# Mutational analysis of an antibody Fv directed at a Bacillus XkdX family protein

The target was an XkdX family protein from Bacillus.

Target sequence: MKKLNFWVYALFYKWASTEMVKQAMGYNDCSAEDLAEGVAAHYITPEEFQEITGETYENYKNVMS

Starting Fv, with heavy (HC) and light (LC) chains each numbered sequentially: VH: EVQLVESGGGLVQPGGSLRLSCAASGFTFGSYWMNWVRQAPGKGLEWVGFIRSKKFNYTTEYSTSVKGRFTISRDNSKNTLYLQMNSLRAEDTAVYYCARVSDHIGLDFWGQGTLVTVSS VL: DIQMTQSPSSLSASVGDRVTITCRASSSIRYVHWYQQKPGKAPKLLIYDTSSLESGVPSRFSGSGSGTDYTLTISSLQPEDFATYYCQQVQERPPTFGQGTKLEIK

The predicted pose of the binder on its target:
């Protein structure tokens, strides 16, 4: 199983809020690609992805193809 | 080599106070969230609390058994984690470990522990 | 709080035996971590996310499970495996440990 970014685990386990993950993205500690991997692995919901990145998961996935 | 070394344990009377230290080396201490975990003699492991990094304003979380009595703090310039324990009770008697939060929210490195005994 | 219940509380086994330790969560969770604690020492992370071995952990250790039932297996017990083993959930706060399983080697 591929190891996910710390912030994906922290969000899933509720050790971090979506607001904290936004802050982490601003520090370059996590990327939209990291979060997308989290959605694919069912740790992050598409709704959380959109709240954090400002973009729907479906649009992000289609652009990265 | 990651190392964590606790100190400051000892014998204290009920109602007393004690401050534990955890000296860190071998990693970028300021970037990691840190835990305290305790183990009463002959018993299992009990989570005490954790502290987030500077980027998240050193926010803390505590178990209900210690909330309001214990305070976790850190000094990143000294690579040191602290546990201030107030209003100590007999049930607080334990070995206290500091532990580092891994990327997968496990505790990947632990110190050797320091014993706190709360007894008349 | 999610209670983690380990079975057995203790066991004795011989070198070379296959040993299985179980951990049951009081409600469904996704993953557990496993720790080994040798007498007089701090716990050591063995397995994270149910089945992933921490760096430096021998391949005789393995983990499996889902939902409420999780297992740690030692495929061929060695003398250095004498220890107490703990499972842990971190999904809900407070993170909780099982009560421990003490493994004695004859």
């Amino acid at each position: 199983m591929k190891k996910l970014n710390f912030w994906v685990y922290a969000l899933f386990y509720k050790w971090a809020s979506t607001e904290m993950v936004k802050q982490a993205m601003g520090y370059n500690d996590c990327s939209a690609e990291d979060l997308a991997e989290g959605v694919a692995a069912h740790y992050i919901t598409p709704e959380e992805f959109q709240e954090i990145t400002g973009e729907t998961y479906e649009n992000y996935k289609n652009v990265m193809s | 080599e990651v190392q964590l070394v606790e100190s400051g344990g000892g014998l204290v009377q009920p109602g007393g106070s004690l401050r534990l230290s955890c000296a860190a080396s071998g990693f970028t201490f300021g970037s990691y969230w840190m835990n305290w975990v305790r183990q009463a003699p002959g018993k299992g492991l009990e989570w005490v609390g954790f502290i987030r990094s500077k980027k998240f304003n050193y926010t803390t979380e505590y178990s209900t058994s210690v909330k309001g009595r214990f305070t976790i703090s850190r000094d990143n310039s000294k690579n040191t984690l602290y546990l201030q324990m107030n209003s100590l009770r007999a049930e607080d008697t334990a070995v206290y470990y500091c532990a580092r939060v891994s990327d997968h929210i496990g505790l990947d490195f632990w110190g050797q522990g320091t014993l706190v005994t709360v007894s008349s | 709080d999610i209670q983690m219940t380990q079975s057995p509380s203790s066991l004795s086994a011989s070198v070379g035996d296959r040993v299985t330790i179980t951990c049951r969560a009081s409600s469904s969770i996704r993953y557990v971590h496993w720790y080994q604690q040798k007498p007089g020492k701090a716990p050591k992370l063995l397995i994270y996310d149910t089945s992933s071995l921490e760096s430096g952990v021998p391949s005789r250790f393995s983990g499996s499970g889902s939902g409420t039932d999780y297992t740690l297996t030692i495929s061929s017990l060695q003398p250095e495996d004498f220890a107490t083993y703990y499972c842990q959930q971190v999904q809900e706060r407070p993170p909780t440990f099982g009560q421990g399983t003490k493994l004695e080697i004859k």

All structures and binding outcomes described here were computed, and none was measured.

1. The first variant carried HC F50M in CDR-H2. The starting design could not be placed reliably on the target, so HC F50 had no assignable contacts. The predicted verdict was a roughly equivalent binder, and the starting design remained the baseline. The variant's placement was also uncertain, leaving no structural basis for comparing the aromatic ring with the flexible methionine.

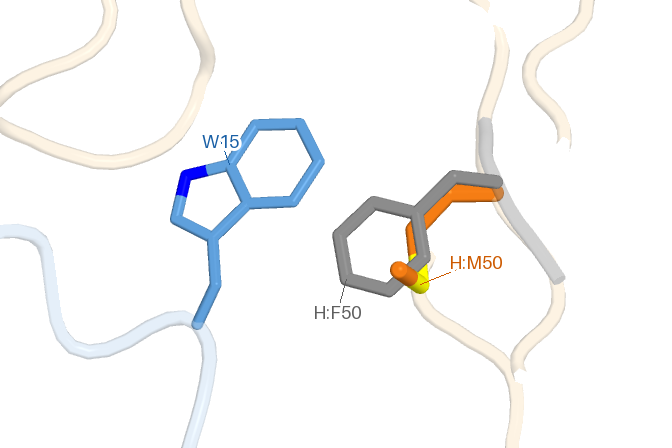
HC F50M near target W15, with the old side chain in gray, the new one in orange and the target in blue. These views use one predicted model apiece and draw its polar contacts as dashes; some don't hold up in repeat predictions, and the text doesn't count them.

2. HC D103G removed an acidic side chain, whose partners were likewise unknown, from CDR-H3. Taken on its own, the mutation appeared neutral for predicted binding and was not kept. The glycine only grazed target F6 and Y9, suggesting that removing the charge was insufficient without a side chain to pack in its place.

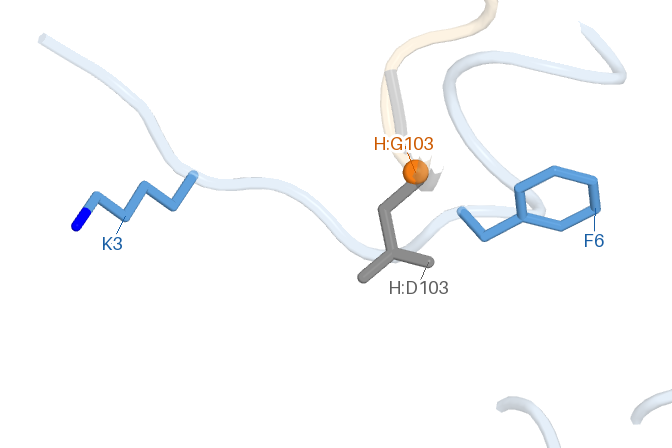
HC D103G, shown with target K3 and F6.

3. HC D103Y replaced the same aspartate, still without defined contacts, with a large aromatic residue. The predicted effect on binding was favorable, and this variant became the baseline. The tyrosine lay against target K3, F6 and Y9. Its ring probably supplied a broad surface for the aromatic residues and the lysine's aliphatic stem, which neither aspartate nor glycine could offer.

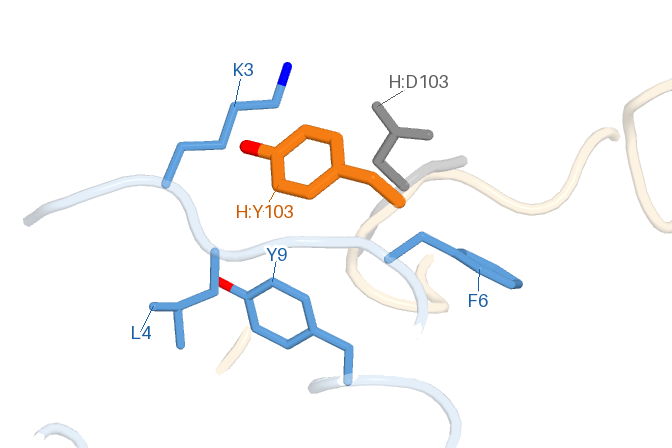
HC D103Y, shown with target K3, L4, F6 and Y9.

4. HC Y103V substituted a small, branched hydrophobe for the ring that contacted target K3, F6 and Y9. Against the baseline, it was predicted to be the weaker binder, so the tyrosine stayed. Valine reached target F6 and Y9 but not K3. Packing was also lost between LC Y31 and target Y13, and between LC D49 and target Y43. Hydrophobicity alone seemed inadequate, and the larger ring may have helped seat the whole Fv.

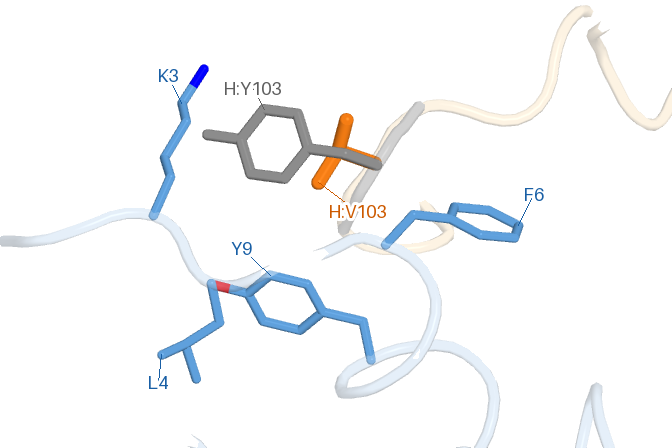
HC Y103V beside target K3, L4, F6 and Y9.

5. HC I105T/LC P95K altered both CDR3 loops. HC I105 had nestled among target F6, Y9, A10, Y13 and W15, while LC P95 had rested on target W15. Predicted affinity was compromised, and the pair was discarded. No reliable binding arrangement emerged. Polar and charged side chains plausibly suited this aromatic patch poorly, although their separate effects could not be resolved.

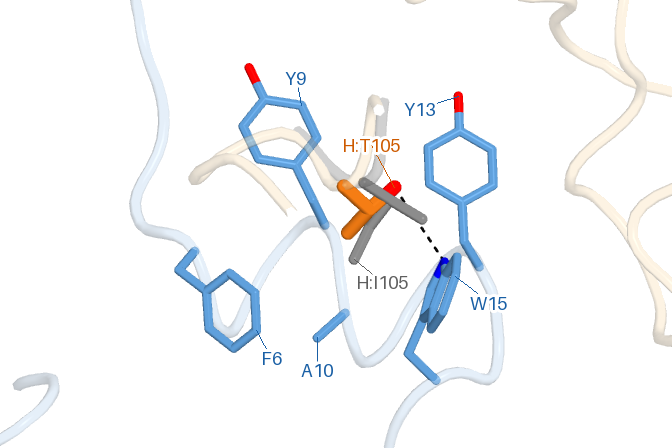
HC I105T among target F6, Y9, A10, Y13 and W15.

6. LC V90I enlarged a CDR-L3 residue that contacted target Y13 and W15 and formed a hydrogen bond to the latter through its own backbone. The model suggested that the mutation greatly enhanced recognition of the target, and it was carried forward. Isoleucine retained the packing against target Y13 but lost the interactions with W15, so the contacts did not explain the gain.

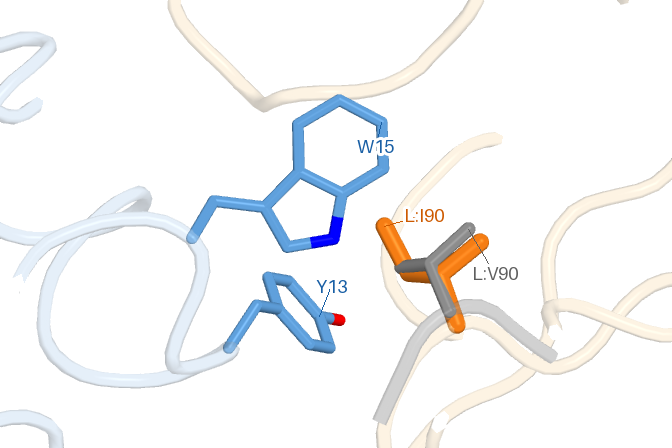
LC V90I, shown with target Y13 and W15.

7. LC H33Q/LC P95G changed a CDR-L1 histidine that brushed target Y13 and a CDR-L3 proline that now only brushed target W15. The computed verdict was a severely impaired binder, and the baseline was retained. The variant could not be positioned with confidence. Since the original contacts were slight, either residue may have mattered mainly for loop shape, which glycine in place of proline could have loosened.

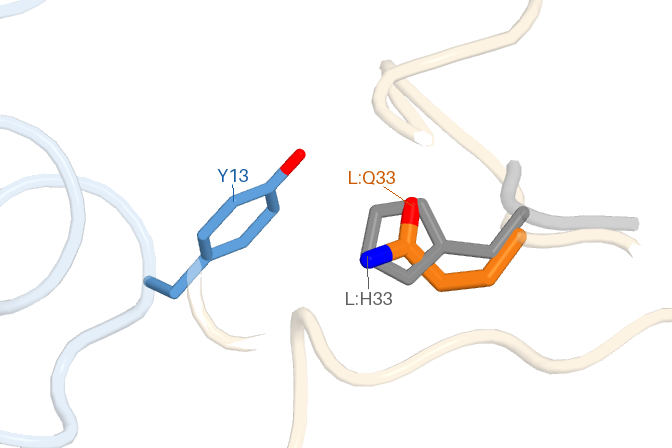
LC H33Q beside target Y13.

8. HC F56D/LC P95V replaced a CDR-H2 phenylalanine that lay against target W7, M20, Q23 and Y27, along with the proline at the edge of target W15. Taken together, the mutations appeared to favor binding in the prediction, and both entered the baseline. The aspartate kept only target M20, and the valine made marginal contact with W15. Elsewhere, HC W33 gained packing against target A10, and LC I90 gained packing and a backbone hydrogen bond with target W15. The benefit may have come from closer seating at the center of the site, but neither mutation could be credited alone.

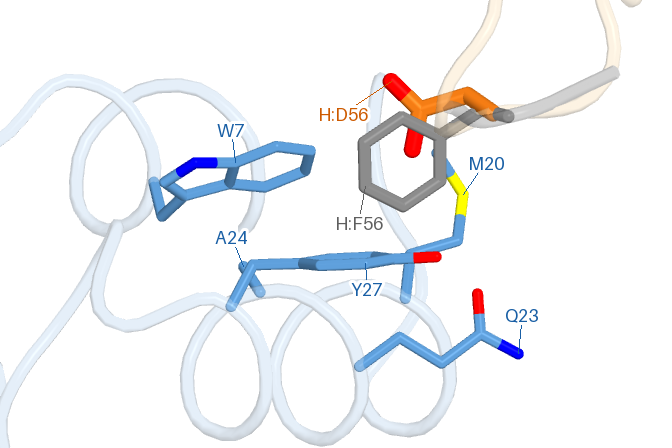
HC F56D, shown with target W7, M20, Q23, A24 and Y27.

9. LC R30K/LC Y48R combined a CDR-L1 mutation with a framework mutation. LC R30 had leaned on target F12 and hydrogen-bonded to the backbone of target H42, whereas LC Y48 had only skimmed target Y9. The pair was predicted to be strongly unfavorable and was dropped. The complex was too uncertain for new contacts to be assigned. Lysine may have failed to replace arginine's flat, hydrogen-bonding head group, or the new framework charge may have disturbed nearby loops.

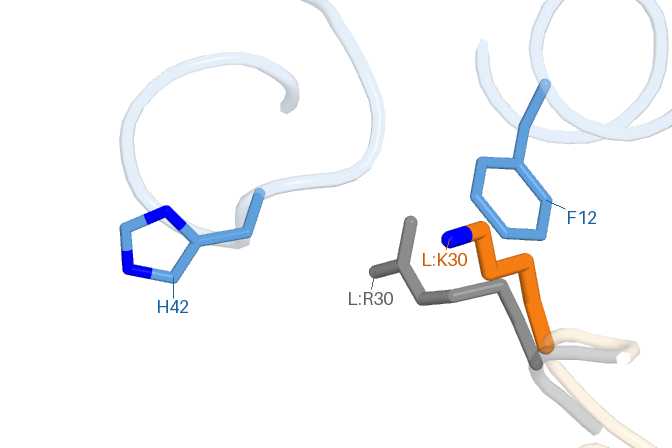
LC R30K, superimposed on the baseline's pose, with target F12 and H42.

10. HC I105L/LC Y31I changed the CDR-H3 isoleucine surrounded by target F6, Y9, A10, Y13 and W15, and a CDR-L1 tyrosine set against target F12, Y13 and Y43. Relative to the baseline, this variant was expected to bind far more weakly and was not adopted. The leucine missed target A10, as did HC W33, and LC I31 scarcely reached target Y13. LC D49 exchanged its hydrogen bonds to target Y13 and Y43 for bonding to Y9. New packing of HC Y103 with target F6 and LC R30 with target Y43 evidently did not compensate. Loss of the ring, altered branching or both probably spoiled the fit.

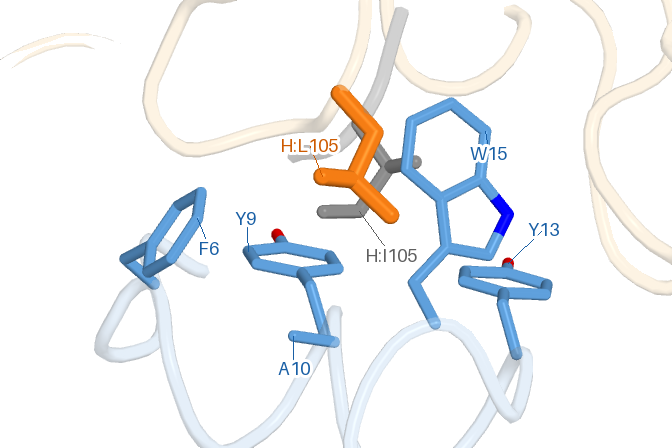
HC I105L among target F6, Y9, A10, Y13 and W15.

11. HC D56F/HC Y103D restored two starting residues. In the baseline, HC D56 contacted target M20, and HC Y103 contacted target K3 and Y9. Modelled affinity was heavily compromised, and neither reversion was kept. The phenylalanine spread across target W7, M20 and Q23, but HC D103 made only glancing contact with target K3, N5, F6 and Y9, and HC W33 lost its packing with target A10. Variants 3 and 4 suggested that removing the tyrosine accounted for at least part of the decline.

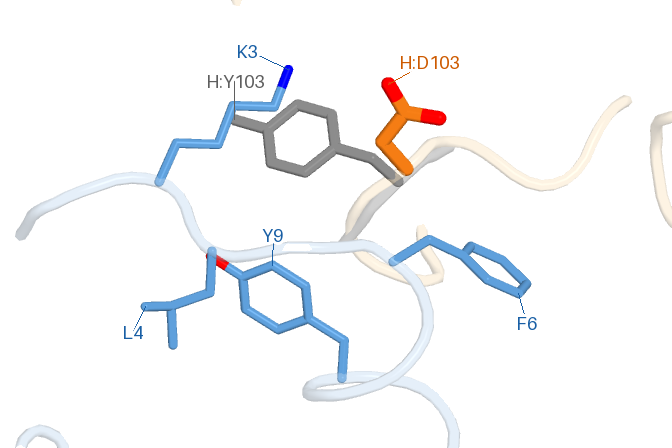
HC Y103D, shown with target K3, L4, F6 and Y9.

12. HC Y103K/LC I90V replaced the tyrosine lying against target K3 and Y9 and shortened the isoleucine engaging target Y13 and W15. The model indicated that the pair hindered recognition, so the baseline stood. The lysine packed only against target F6. The valine preserved both the packing and the backbone hydrogen bond to target W15, while LC Q91 gained contact with target Y13. The lysine, lacking a ring and bringing positive charge near target K3, seemed the likelier cause, though it was not tested alone.

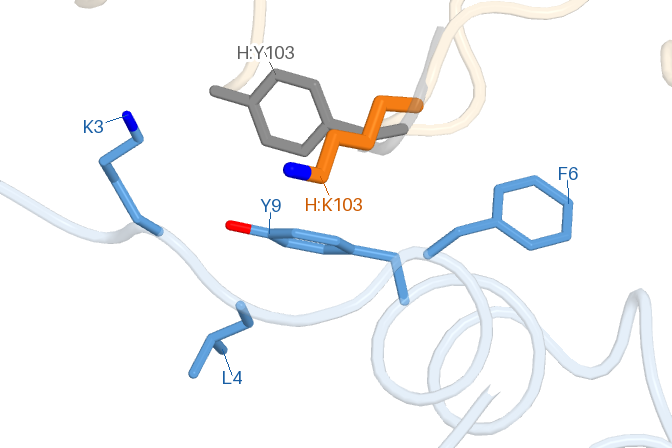
HC Y103K beside target K3, L4, F6 and Y9.

13. HC V101I/HC S102G changed adjacent CDR-H3 residues, of which the valine rested against target W15 and the serine lightly touched target F6. The predicted verdict was an improved binder, and both mutations joined the baseline. HC I101 only grazed target W15, and HC G102 remained at the fringe of target F6, but HC Y103 regained packing against that phenylalanine. The effect was possibly indirect, with the altered loop presenting its tyrosine more effectively.

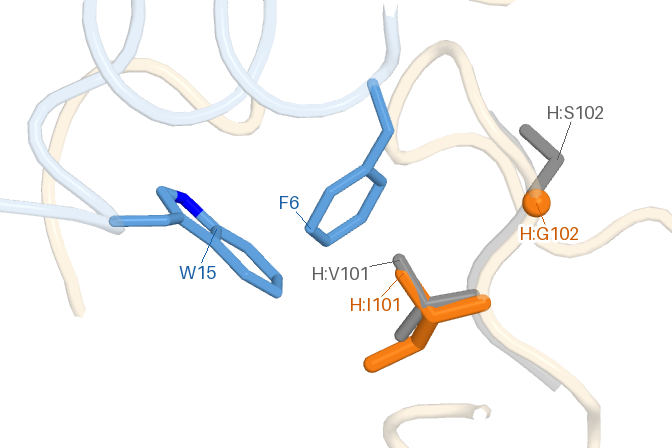
HC V101I/HC S102G, shown with target F6 and W15.

14. LC I90V reverted the residue that lay against target Y13 and W15 and bonded to the latter through its backbone. By itself, the mutation appeared to leave computed binding about the same, and isoleucine was retained. Valine preserved those interactions, while HC I101 gained packing with target W15 and LC R30 a hydrogen bond to the backbone of target H42. The large advantage of isoleucine in variant 6 therefore seemed to depend on the surrounding sequence.

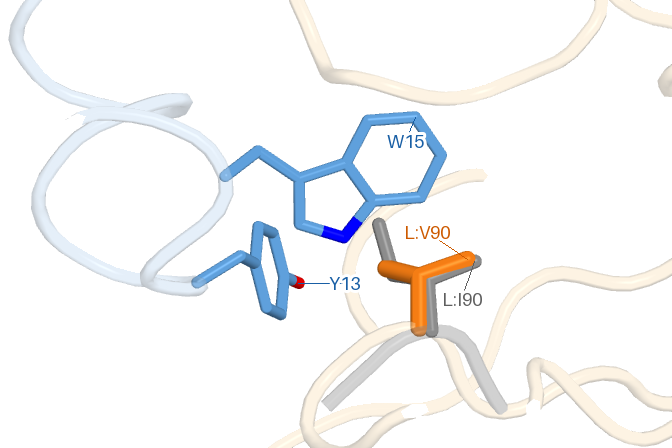
LC I90V beside target Y13 and W15.

15. HC D56S put a small, neutral residue in place of the aspartate contacting target M20. Essentially no effect on binding was predicted, and the baseline was unchanged. Serine made only faint contact with target W7 and M20, suggesting that neither the negative charge nor close packing was required here.

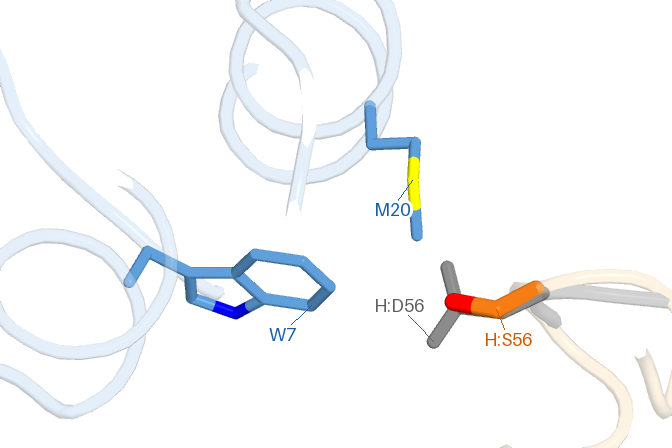
HC D56S, shown with target W7 and M20.

The best design was variant 13, which carried HC F56D/V101I/S102G/D103Y and LC V90I/P95V. It was predicted to bind far better than the starting Fv, and its interface was modelled with confidence.

Final sequence: VH: EVQLVESGGGLVQPGGSLRLSCAASGFTFGSYWMNWVRQAPGKGLEWVGFIRSKKDNYTTEYSTSVKGRFTISRDNSKNTLYLQMNSLRAEDTAVYYCARIGYHIGLDFWGQGTLVTVSS VL: DIQMTQSPSSLSASVGDRVTITCRASSSIRYVHWYQQKPGKAPKLLIYDTSSLESGVPSRFSGSGSGTDYTLTISSLQPEDFATYYCQQIQERPVTFGQGTKLEIK

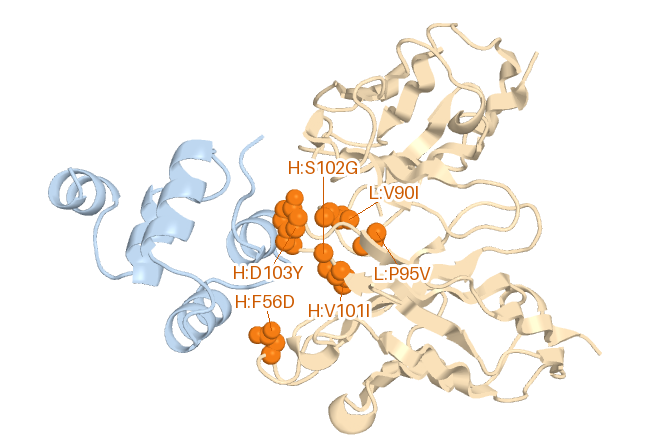
The final complex, with the target in pale blue, the Fv in pale orange and side chains that differ from the start as orange spheres.

Overall, the predictions favored closely fitted aromatic and aliphatic side chains over the target surface formed by F6, Y9, A10, Y13 and W15. Tyrosine was the best residue tried at HC 103, where it spanned target K3, F6 and Y9. HC I105 occupied the center of the patch, which HC W33, never varied, also covered. Target W15 was surrounded by HC F50 and by branched hydrophobes at LC 90 and LC 95, with isoleucine or valine ultimately serving at LC 90. Alongside, the ring of LC Y31 met target F12, Y13 and Y43, and LC R30 lay against target F12.

Several polar contacts were modelled but never tested by mutation. LC D49 hydrogen-bonded to target Y13 and Y43, HC R52 and LC R93 bonded to the target backbone at W15 and K14 respectively, and HC K55 formed a salt bridge with target D29. At HC 56, a small polar residue sufficed, despite the wider reach of phenylalanine.

The predictions argued against small or charged residues at HC 103. With less certainty, because the mutations came in pairs, they also disfavored threonine or leucine at HC 105, lysine or glycine at LC 95, and the replacements tried for LC R30, Y31, H33 and Y48.